The starting design is a 116-residue nanobody that lies against its target, a leucine-rich repeat protein from Gemmata sp. SH-PL17, using all three CDR loops and one face of its framework. All structures and binding effects described here are computational predictions, not experimental measurements.

Target sequence: MCGIYAWWTEPLFASPFLSRLESIDLEGLELNAHDVELLAAHPDLSRLRELVLADNDIRTEGAIALANMPQLRGLESLDVRGNRITDRGARALAQSEYLGQLKELYITKNSIRDRNWAVLESRFGDALH

Starting nanobody: EVQLVESGGGQVETGGSLRLSCQASGSTFSDMIFAWFRQRPGKEREFVATIDESGGSTTYGSSVKGRFTISRDNAKSTVYLQMNSLKPEDTAVYYCYALSVKGSSWGQGTQVTVSS

The two are predicted to dock like this:
Amino acid sequence: MCGIYAWWTEPLFASPFLSRLESIDLEGLELNAHDVELLAAHPDLSRLRELVLADNDIRTEGAIALANMPQLRGLESLDVRGNRITDRGARALAQSEYLGQLKELYITKNSIRDRNWAVLESRFGDALH
Amino acid sequence: EVQLVESGGGQVETGGSLRLSCQASGSTFSDMIFAWFRQRPGKEREFVATIDESGGSTTYGSSVKGRFTISRDNAKSTVYLQMNSLKPEDTAVYYCYALSVKGSSWGQGTQVTVSS
């Protein structure tokens, strides 16, 4: 669902400067799934090790977009607490072929039922928070 | 590490103007992307304006578009927010935000109060 409308984050997430960042903290900025899609369109986030998206509104579609980002192969810490992510989003993150380097995944304060929390635990083990 | 210091806040009457400044240090200024956010009483922090590293691309929140202008001065390592036609609903703590090679940084905020 690429946005038909201009989003306020577009110049921020389109900047080639993002390819130089190891850490991006976007906590509490009212970001939605479209903002994650803009970030996912960036050609190079290979240096990124930490991404904080806590307390936004990325929802299940945002979690799916994160799960499908090859740019996150080197990511070591992902914080998506408080984003209204549901079971489908949790499964997408757990099944992602790109999130294999995570040492920390923060995903509390979402809408994930016990069965799918167990799926996250199976994939991420001690990295899950 | 990057440090951001906001200044220029204060009290002003409806219809007045203020200019906020955000001085950055601790990394190369021309490699930084900046934004302004604000937190109105009892509300969550909200986007106000952003400016890319060249100054060529700017974006504004819908409630401030046409009244506020973000700019940068690389020689002074400073980002500005010119706020015109101020309204009581613009009353907030205004925060400078930067992305740099050292990560993201927030300033401590400067209070703007618009009286009727």
């Amino acid at each position: 669902m690429c946005g038909i409308y201009a989003w306020w984050t577009e110049p921020l997430f389109a900047s080639p400067f993002l390819s130089r960042l190891e850490s991006i903290d976007l906590e509490g900025l009212e970001l939605n799934a479209h903002d994650v899609e803009l970030l996912a369109a960036h050609p190079d986030l290979s240096r990124l090790r930490e991404l904080v998206l806590a307390d936004n509104d990325i929802r299940t579609e945002g979690a799916i977009a994160l799960a499908n980002m090859p740019q996150l192969r080197g990511l070591e810490s992902l914080d998506v607490r408080g984003n209204r992510i549901t079971d489908r989003g949790a499964r997408a993150l757990a099944q992602s072929e790109y999130l294999g380097q995570l040492k920390e995944l923060y995903i509390t304060k979402n809408s994930i039922r016990d069965r799918n929390w167990a799926v996250l635990e199976s994939r991420f083990g001690d990295a899950l928070h | 590490e990057v440090q951001l210091v906001e200044s220029g806040g204060g009290q002003v009457e409806t219809g007045g103007s203020l200019r906020l400044s955000c001085q950055a240090s601790g990394s190369t200024f021309s490699d930084m992307i900046f934004a302004w956010f604000r937190q109105r009483p009892g509300k969550e922090r909200e986007f106000v304006a952003t400016i890319d590293e060249s100054g060529g691309s700017t974006t504004y929140g819908s409630s401030v578009k046409g009244r506020f202008t973000i700019s940068r001065d690389n020689a002074k390592s400073t980002v500005y927010l010119q706020m015109n036609s101020l309204k009581p609903e613009d009353t907030a703590v205004y925060y400078c935000y930067a992305l740099s090679v050292k990560g993201s940084s927030w300033g401590q905020g400067t209070q703007v109060t618009v009286s009727s």

Numbering runs sequentially along each chain, without an antibody scheme. The binder's I33, L99 and V101 cover a largely hydrophobic patch formed by target L12, F17, R20 and L21, while framework F37, F47 and W106 cover target W8 and L29. Binder D31 forms a salt bridge with target R20, binder E53 hydrogen-bonds to target S15, and binder Y97 and S104 hydrogen-bond to the backbone of target D25. Each round mutates the running best, initially this design.

Round 1 introduces I33F in CDR1 and L99F, V101P and S104N in CDR3. The predicted effect is positive, and all four are carried forward. Binder position 33 shifts from target L12 and F17 to P11 and L12, while F99 keeps target L12 and exchanges L21 for F17 and L26. Binder P101 retains target F17 but not R20, and N104 only grazes target D25. The larger rings may fill the hydrophobic patch better, although no single mutation can be credited.

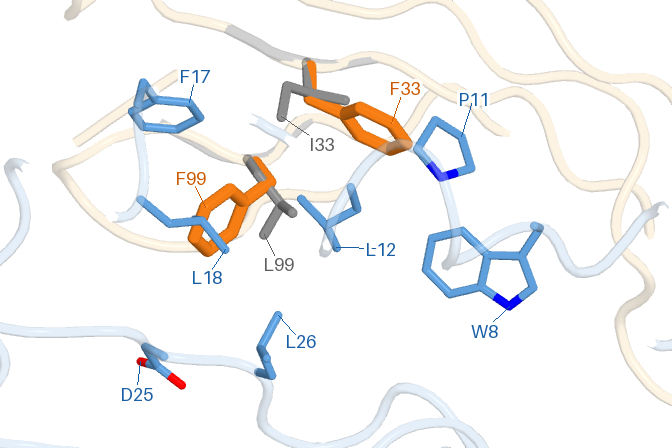
Binder L99F and I33F near target P11, L12, F17 and L26, with old side chains gray, new ones orange and target residues blue. Throughout, dashed lines are the polar contacts of just the one model drawn; a bond that most other predictions lack is treated as absent in the text.

Round 2 pairs F99E with P101M and is predicted to be strongly deleterious. No reliable binding pose emerges, so new contacts cannot be assigned. Binder F99 rests on target L12, F17 and L26, where a buried carboxylate would probably lose its water without finding a partner.

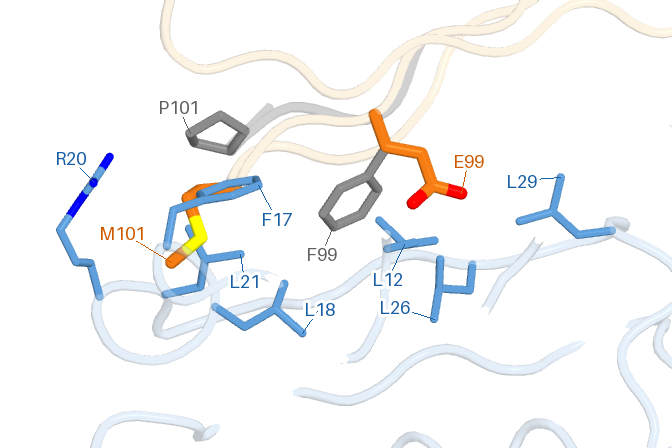
Binder F99E and P101M laid onto the earlier pose, near target L12, F17 and L26.

In round 3, E53R, F99L, S100D and P101E together have a strongly negative predicted effect. The binder's placement becomes uncertain. Plausibly, the CDR2 mutation disturbs the hydrogen bond to target S15, while two new acids in CDR3 make poor neighbors for target F17.

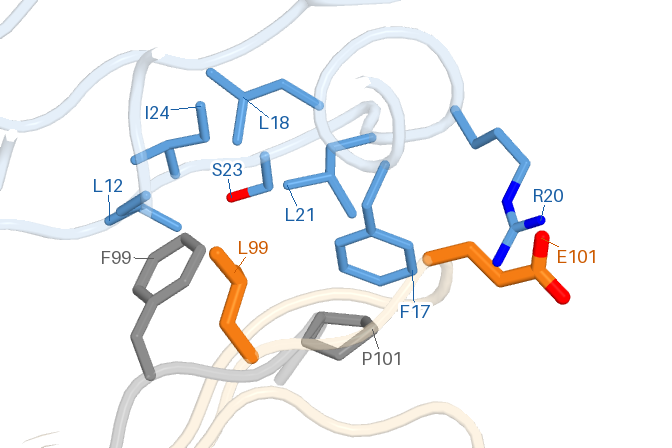
Binder F99L and P101E beside target L12, F17, R20 and L21.

Round 4 combines D31W, Y97L and N104Y, a set predicted to be highly deleterious. The model cannot settle on a complex. Binder Y97 and N104 have only marginal contacts to lose, so removal of the salt bridge from D31 to target R20 is a reasonable suspect, as is the added bulk.

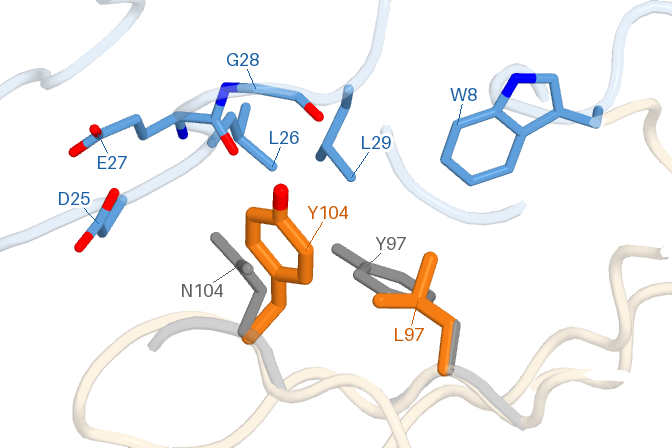
Binder N104Y and Y97L superimposed on the earlier pose, near target W8, D25 and L26.

For round 5, with F33M, F99L and P101H, the predicted effect is negative. Binder M33 keeps target L12 but trades P11 for S15. Binder L99 meets only target L21, in place of L12, F17 and L26, and H101 gives up target F17 to brush R20 and L21. Thinner coverage of the hydrophobic patch is the likely cost.

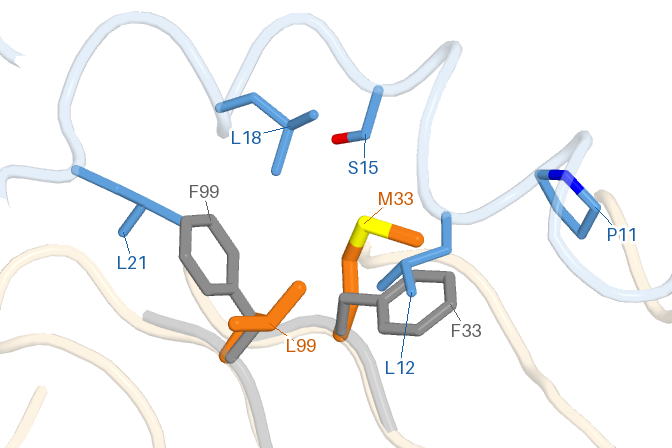
Binder F99L and F33M with target P11, L12, S15 and L21.

The mutations of round 6, Y97F and P101F, are predicted to be deleterious. Binder position 97 loses its faint contact with target L26, and position 101 moves from target F17 to E22 and S23. That polar stretch probably offers a phenyl ring little in return.

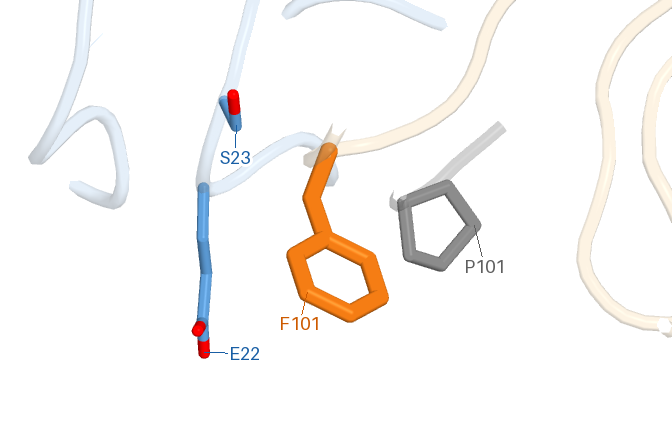
Binder P101F next to target E22 and S23.

Round 7 makes F33Y, T50R and Y97L. The set is predicted to be beneficial and becomes the running best. Binder Y33 keeps target L12 and releases P11, which R50 in CDR2 now contacts more fully than threonine did; L97 has no stable partner. Elsewhere, binder P101 gains a backbone hydrogen bond with target E22, E44 meets target E30, and E53 loses its bond to target S15. The gain may come from this wider adjustment as much as from any new side chain.

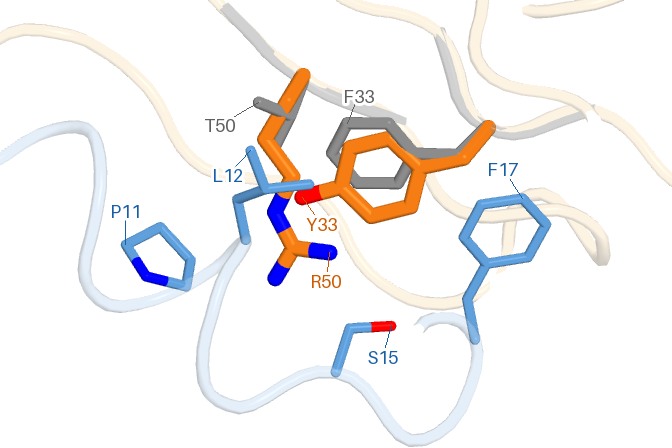
Binder F33Y and T50R near target P11, L12, S15 and F17.

Round 8 tries Y33M, G103S and N104D, with a strongly negative predicted effect. No dependable pose results. In the running best, binder N104 lies against target I24 and D25 and hydrogen-bonds to the D25 backbone. Aspartate lacks the amide donor and would set one negative charge beside another, which may contribute.

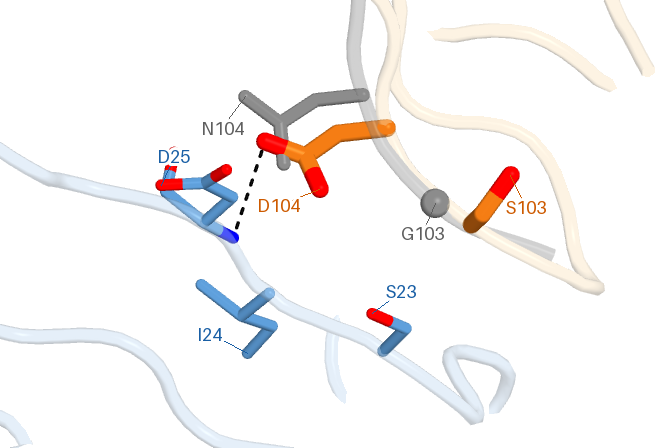
Binder N104D and G103S along target S23, I24 and D25.

P101Q and N104L, in round 9, are predicted to be severely deleterious. The interface is left unresolved. Leucine has no side-chain hydrogen bond to offer target D25, and glutamine lacks the ring that may hold CDR3 in shape against target F17, R20 and E22.

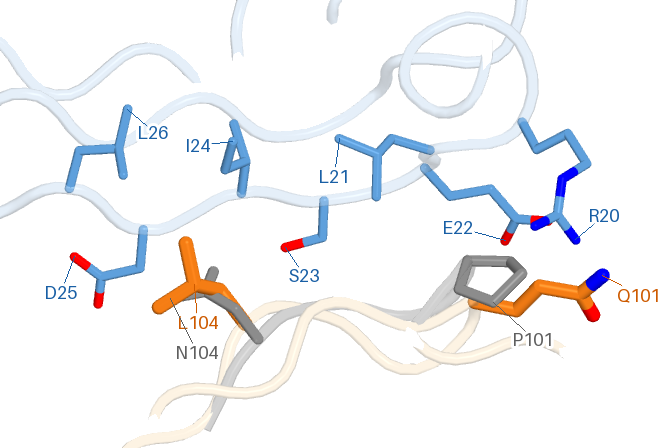
Binder P101Q and N104L laid onto the earlier pose, along target R20 to L26.

Round 10 brings D31Y, K102G and G103L, and the predicted effect is sharply negative. With no trustworthy pose, only the old contacts offer clues. The mutations remove the acid paired with target R20 and the lysine resting on target E22, and they add bulk beside target S23. Any of these could matter.

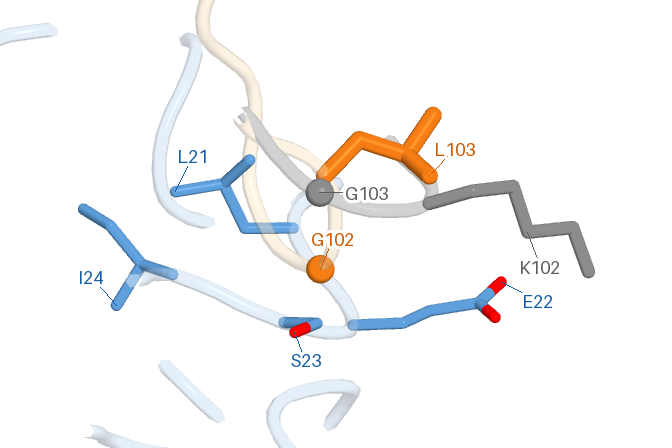
Binder K102G and G103L placed on the earlier pose, near target E22 and S23.

Round 11 alters CDR3 with F99V, S100N, G103F and N104A, which are predicted to be strongly deleterious. The binder cannot be placed with confidence. Valine is probably too short to span target L12, F17, I24 and L26 as F99 does, and an alanine side chain cannot bond to target D25.

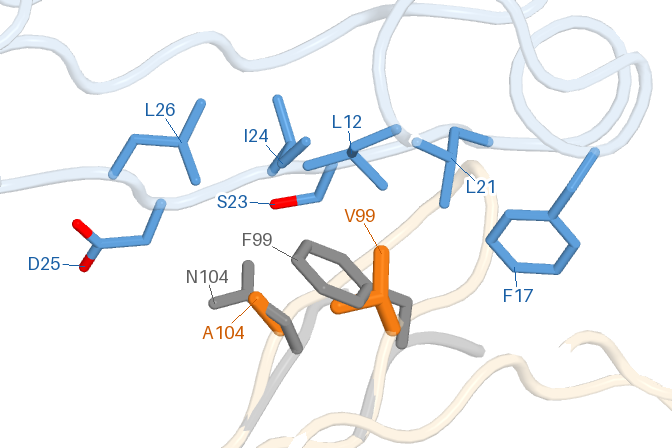
Binder F99V and N104A on the earlier pose, with target L12, F17, I24, D25 and L26.

Round 12 tests S100Q alone. Its predicted effect is positive, and it joins the running best. Glutamine, like serine, only skims target F17 and L21, and binder F99 loses its contact with target I24. The benefit belongs to this mutation, but the contacts do not explain it.

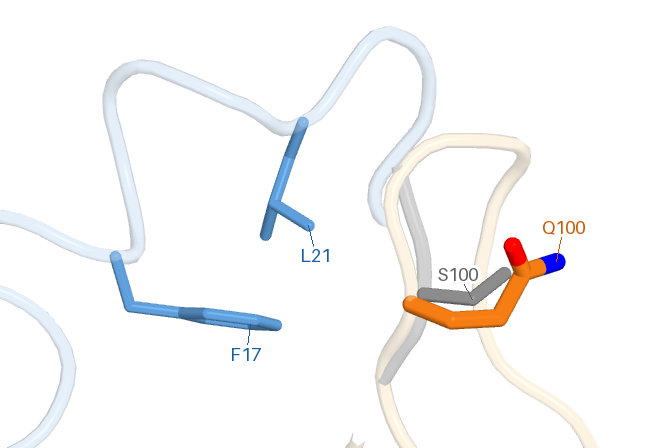
Binder S100Q beside target F17 and L21.

In round 13, Y33T, R50S and G103P are predicted to be highly deleterious. No convincing complex forms in the model. In the running best, Y33 touches target L12 and F17 and hydrogen-bonds to the L12 backbone, while R50 rests on target P11. Shorter side chains may fail to reach this helix, and proline may distort CDR3 near target S23.

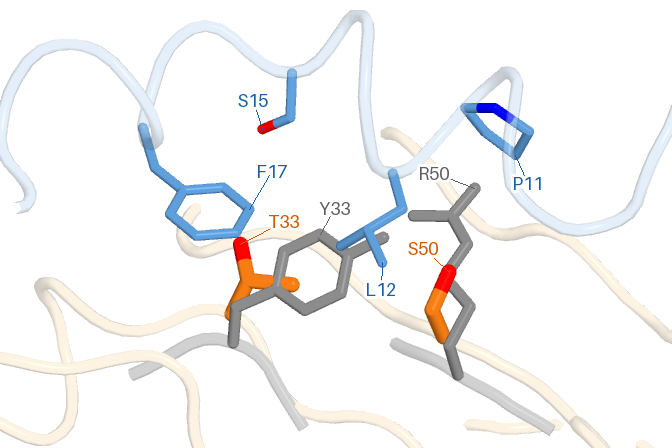
Binder Y33T and R50S with target P11, L12, S15 and F17.

Round 14 combines Y33L, E53R and F99L for a large negative predicted effect. Binder L33 keeps target F17 but loses L12, and L99 exchanges target L26 for I24. At binder position 53, a salt bridge with target R20 gives way to two positive charges in close approach. Binder D31 also loses its bridge to that arginine, and F37 and R50 lose target L29 and P11, although binder F47 picks up the latter. Charge repulsion is a plausible contributor, alongside the loss of two rings.

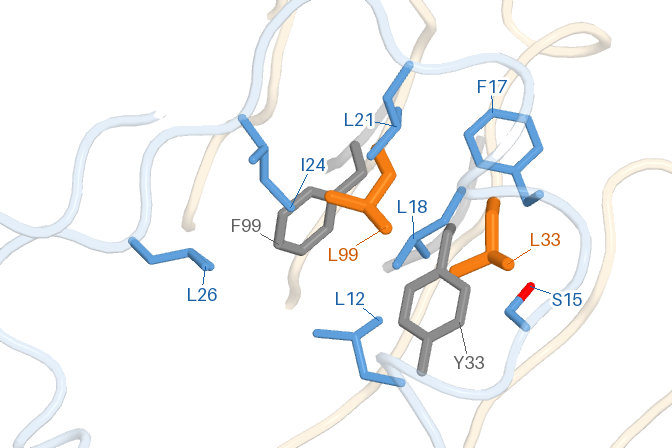
Binder F99L and Y33L among target L12, F17, I24 and L26.

The single mutation of round 15, L97I, is predicted to be deleterious. Neither isomer holds a lasting contact with the target. Yet binder Y33 and E53 both lose target F17, and E53 loses its bridge to target R20, while F99 regains target I24. Branching nearer the backbone may act indirectly, by shifting the base of CDR3.

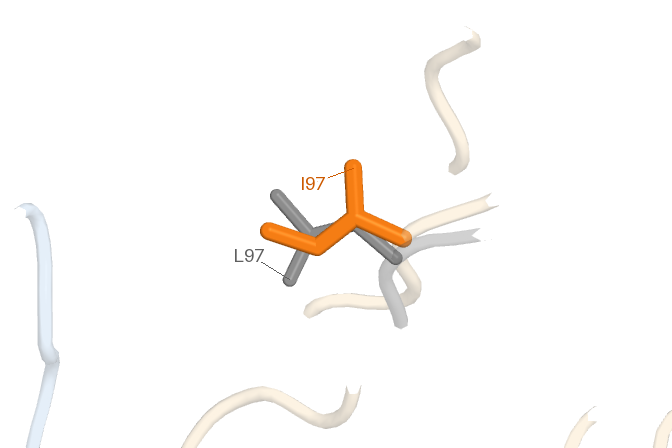
Binder L97I, with no target residue close enough to be drawn.

Round 16 pairs P101I with G103N; the predicted effect is strongly negative. The pose becomes indeterminate. Binder P101 sits against target R20 and shares a backbone hydrogen bond with target E22, while G103 grazes target S23. Proline and glycine have unusual backbone preferences, so replacing both may change the path of the loop.

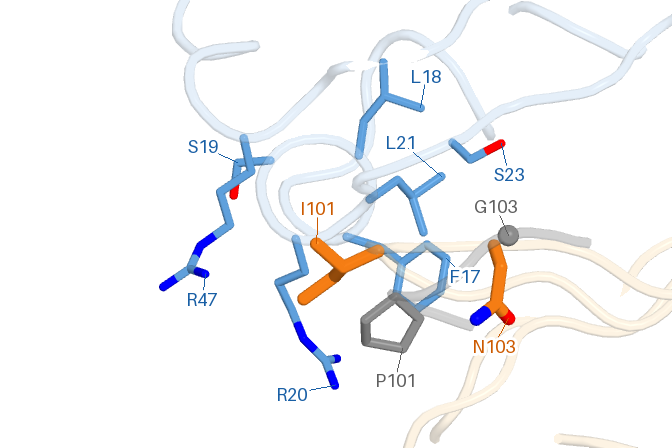
Binder P101I and G103N laid onto the earlier pose, near target F17, R20, L21 and S23.

Round 17 applies Y33F and R50T, reversing two earlier mutations. The pair is predicted to be beneficial and is kept. Binder F33 gives up the hydrogen bond to target L12 and the contact with F17, settling on target P11 and L12, while position 50 moves from target P11 to W8. Binder E53, F99 and P101 regain target S15, I24 and F17, respectively. The salt bridges from binder E53 to target R20 and from binder K102 to target E22 disappear, as does the contact of binder E44 with target E30. Better nonpolar packing may outweigh these losses.

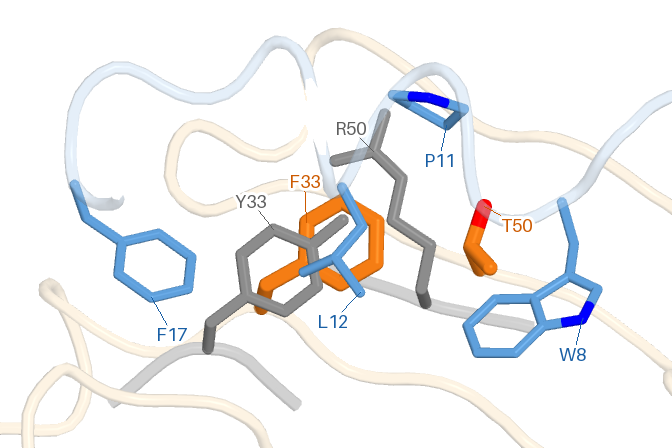
Binder Y33F and R50T with target W8, P11, L12 and F17.

The design from round 17 is the overall best, and its predicted binding is far better than that of the start. It carries I33F, Y97L, L99F, S100Q, V101P and S104N, and its interface is modelled with confidence.

Final nanobody: EVQLVESGGGQVETGGSLRLSCQASGSTFSDMFFAWFRQRPGKEREFVATIDESGGSTTYGSSVKGRFTISRDNAKSTVYLQMNSLKPEDTAVYYCLAFQPKGNSWGQGTQVTVSS

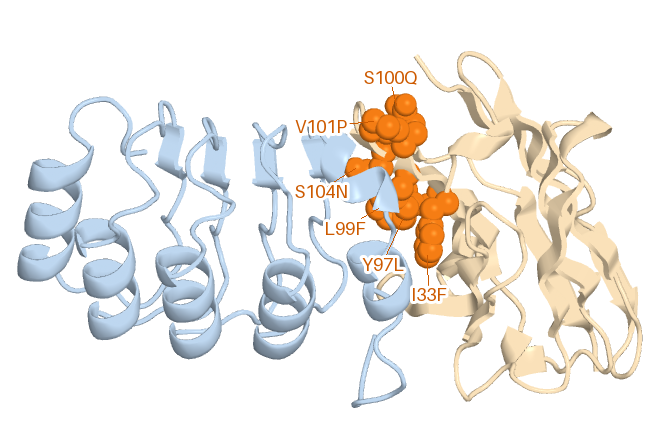
The whole final complex, with the target pale blue, the binder pale orange and side chains that differ from the start as orange spheres.

Against this target, the predictions favor an aromatic core with polar contacts at its edges. Binder F99 spans target W8, L12, I24 and L26, F33 covers target P11 and L12, and binder F37, F47, T50 and W106 gather around target W8 and L29. At the rim, they favor an acid at binder position 31 for target R20, and glutamate at 53 for target S15 and F17. In CDR3, P101 and G103 make backbone hydrogen bonds with target E22 and S23, and the neutral amide N104 bonds to the backbone of target D25. Glutamine is preferred to serine at binder position 100, and leucine to isoleucine at 97, despite little direct contact.

The predictions disfavor nonaromatic residues at binder positions 33 and 99, loss of the acid at 31, arginine at 53, and replacement of P101, G103 or N104. These cautions all come from grouped mutations, so they identify features worth preserving without establishing what each contributes alone.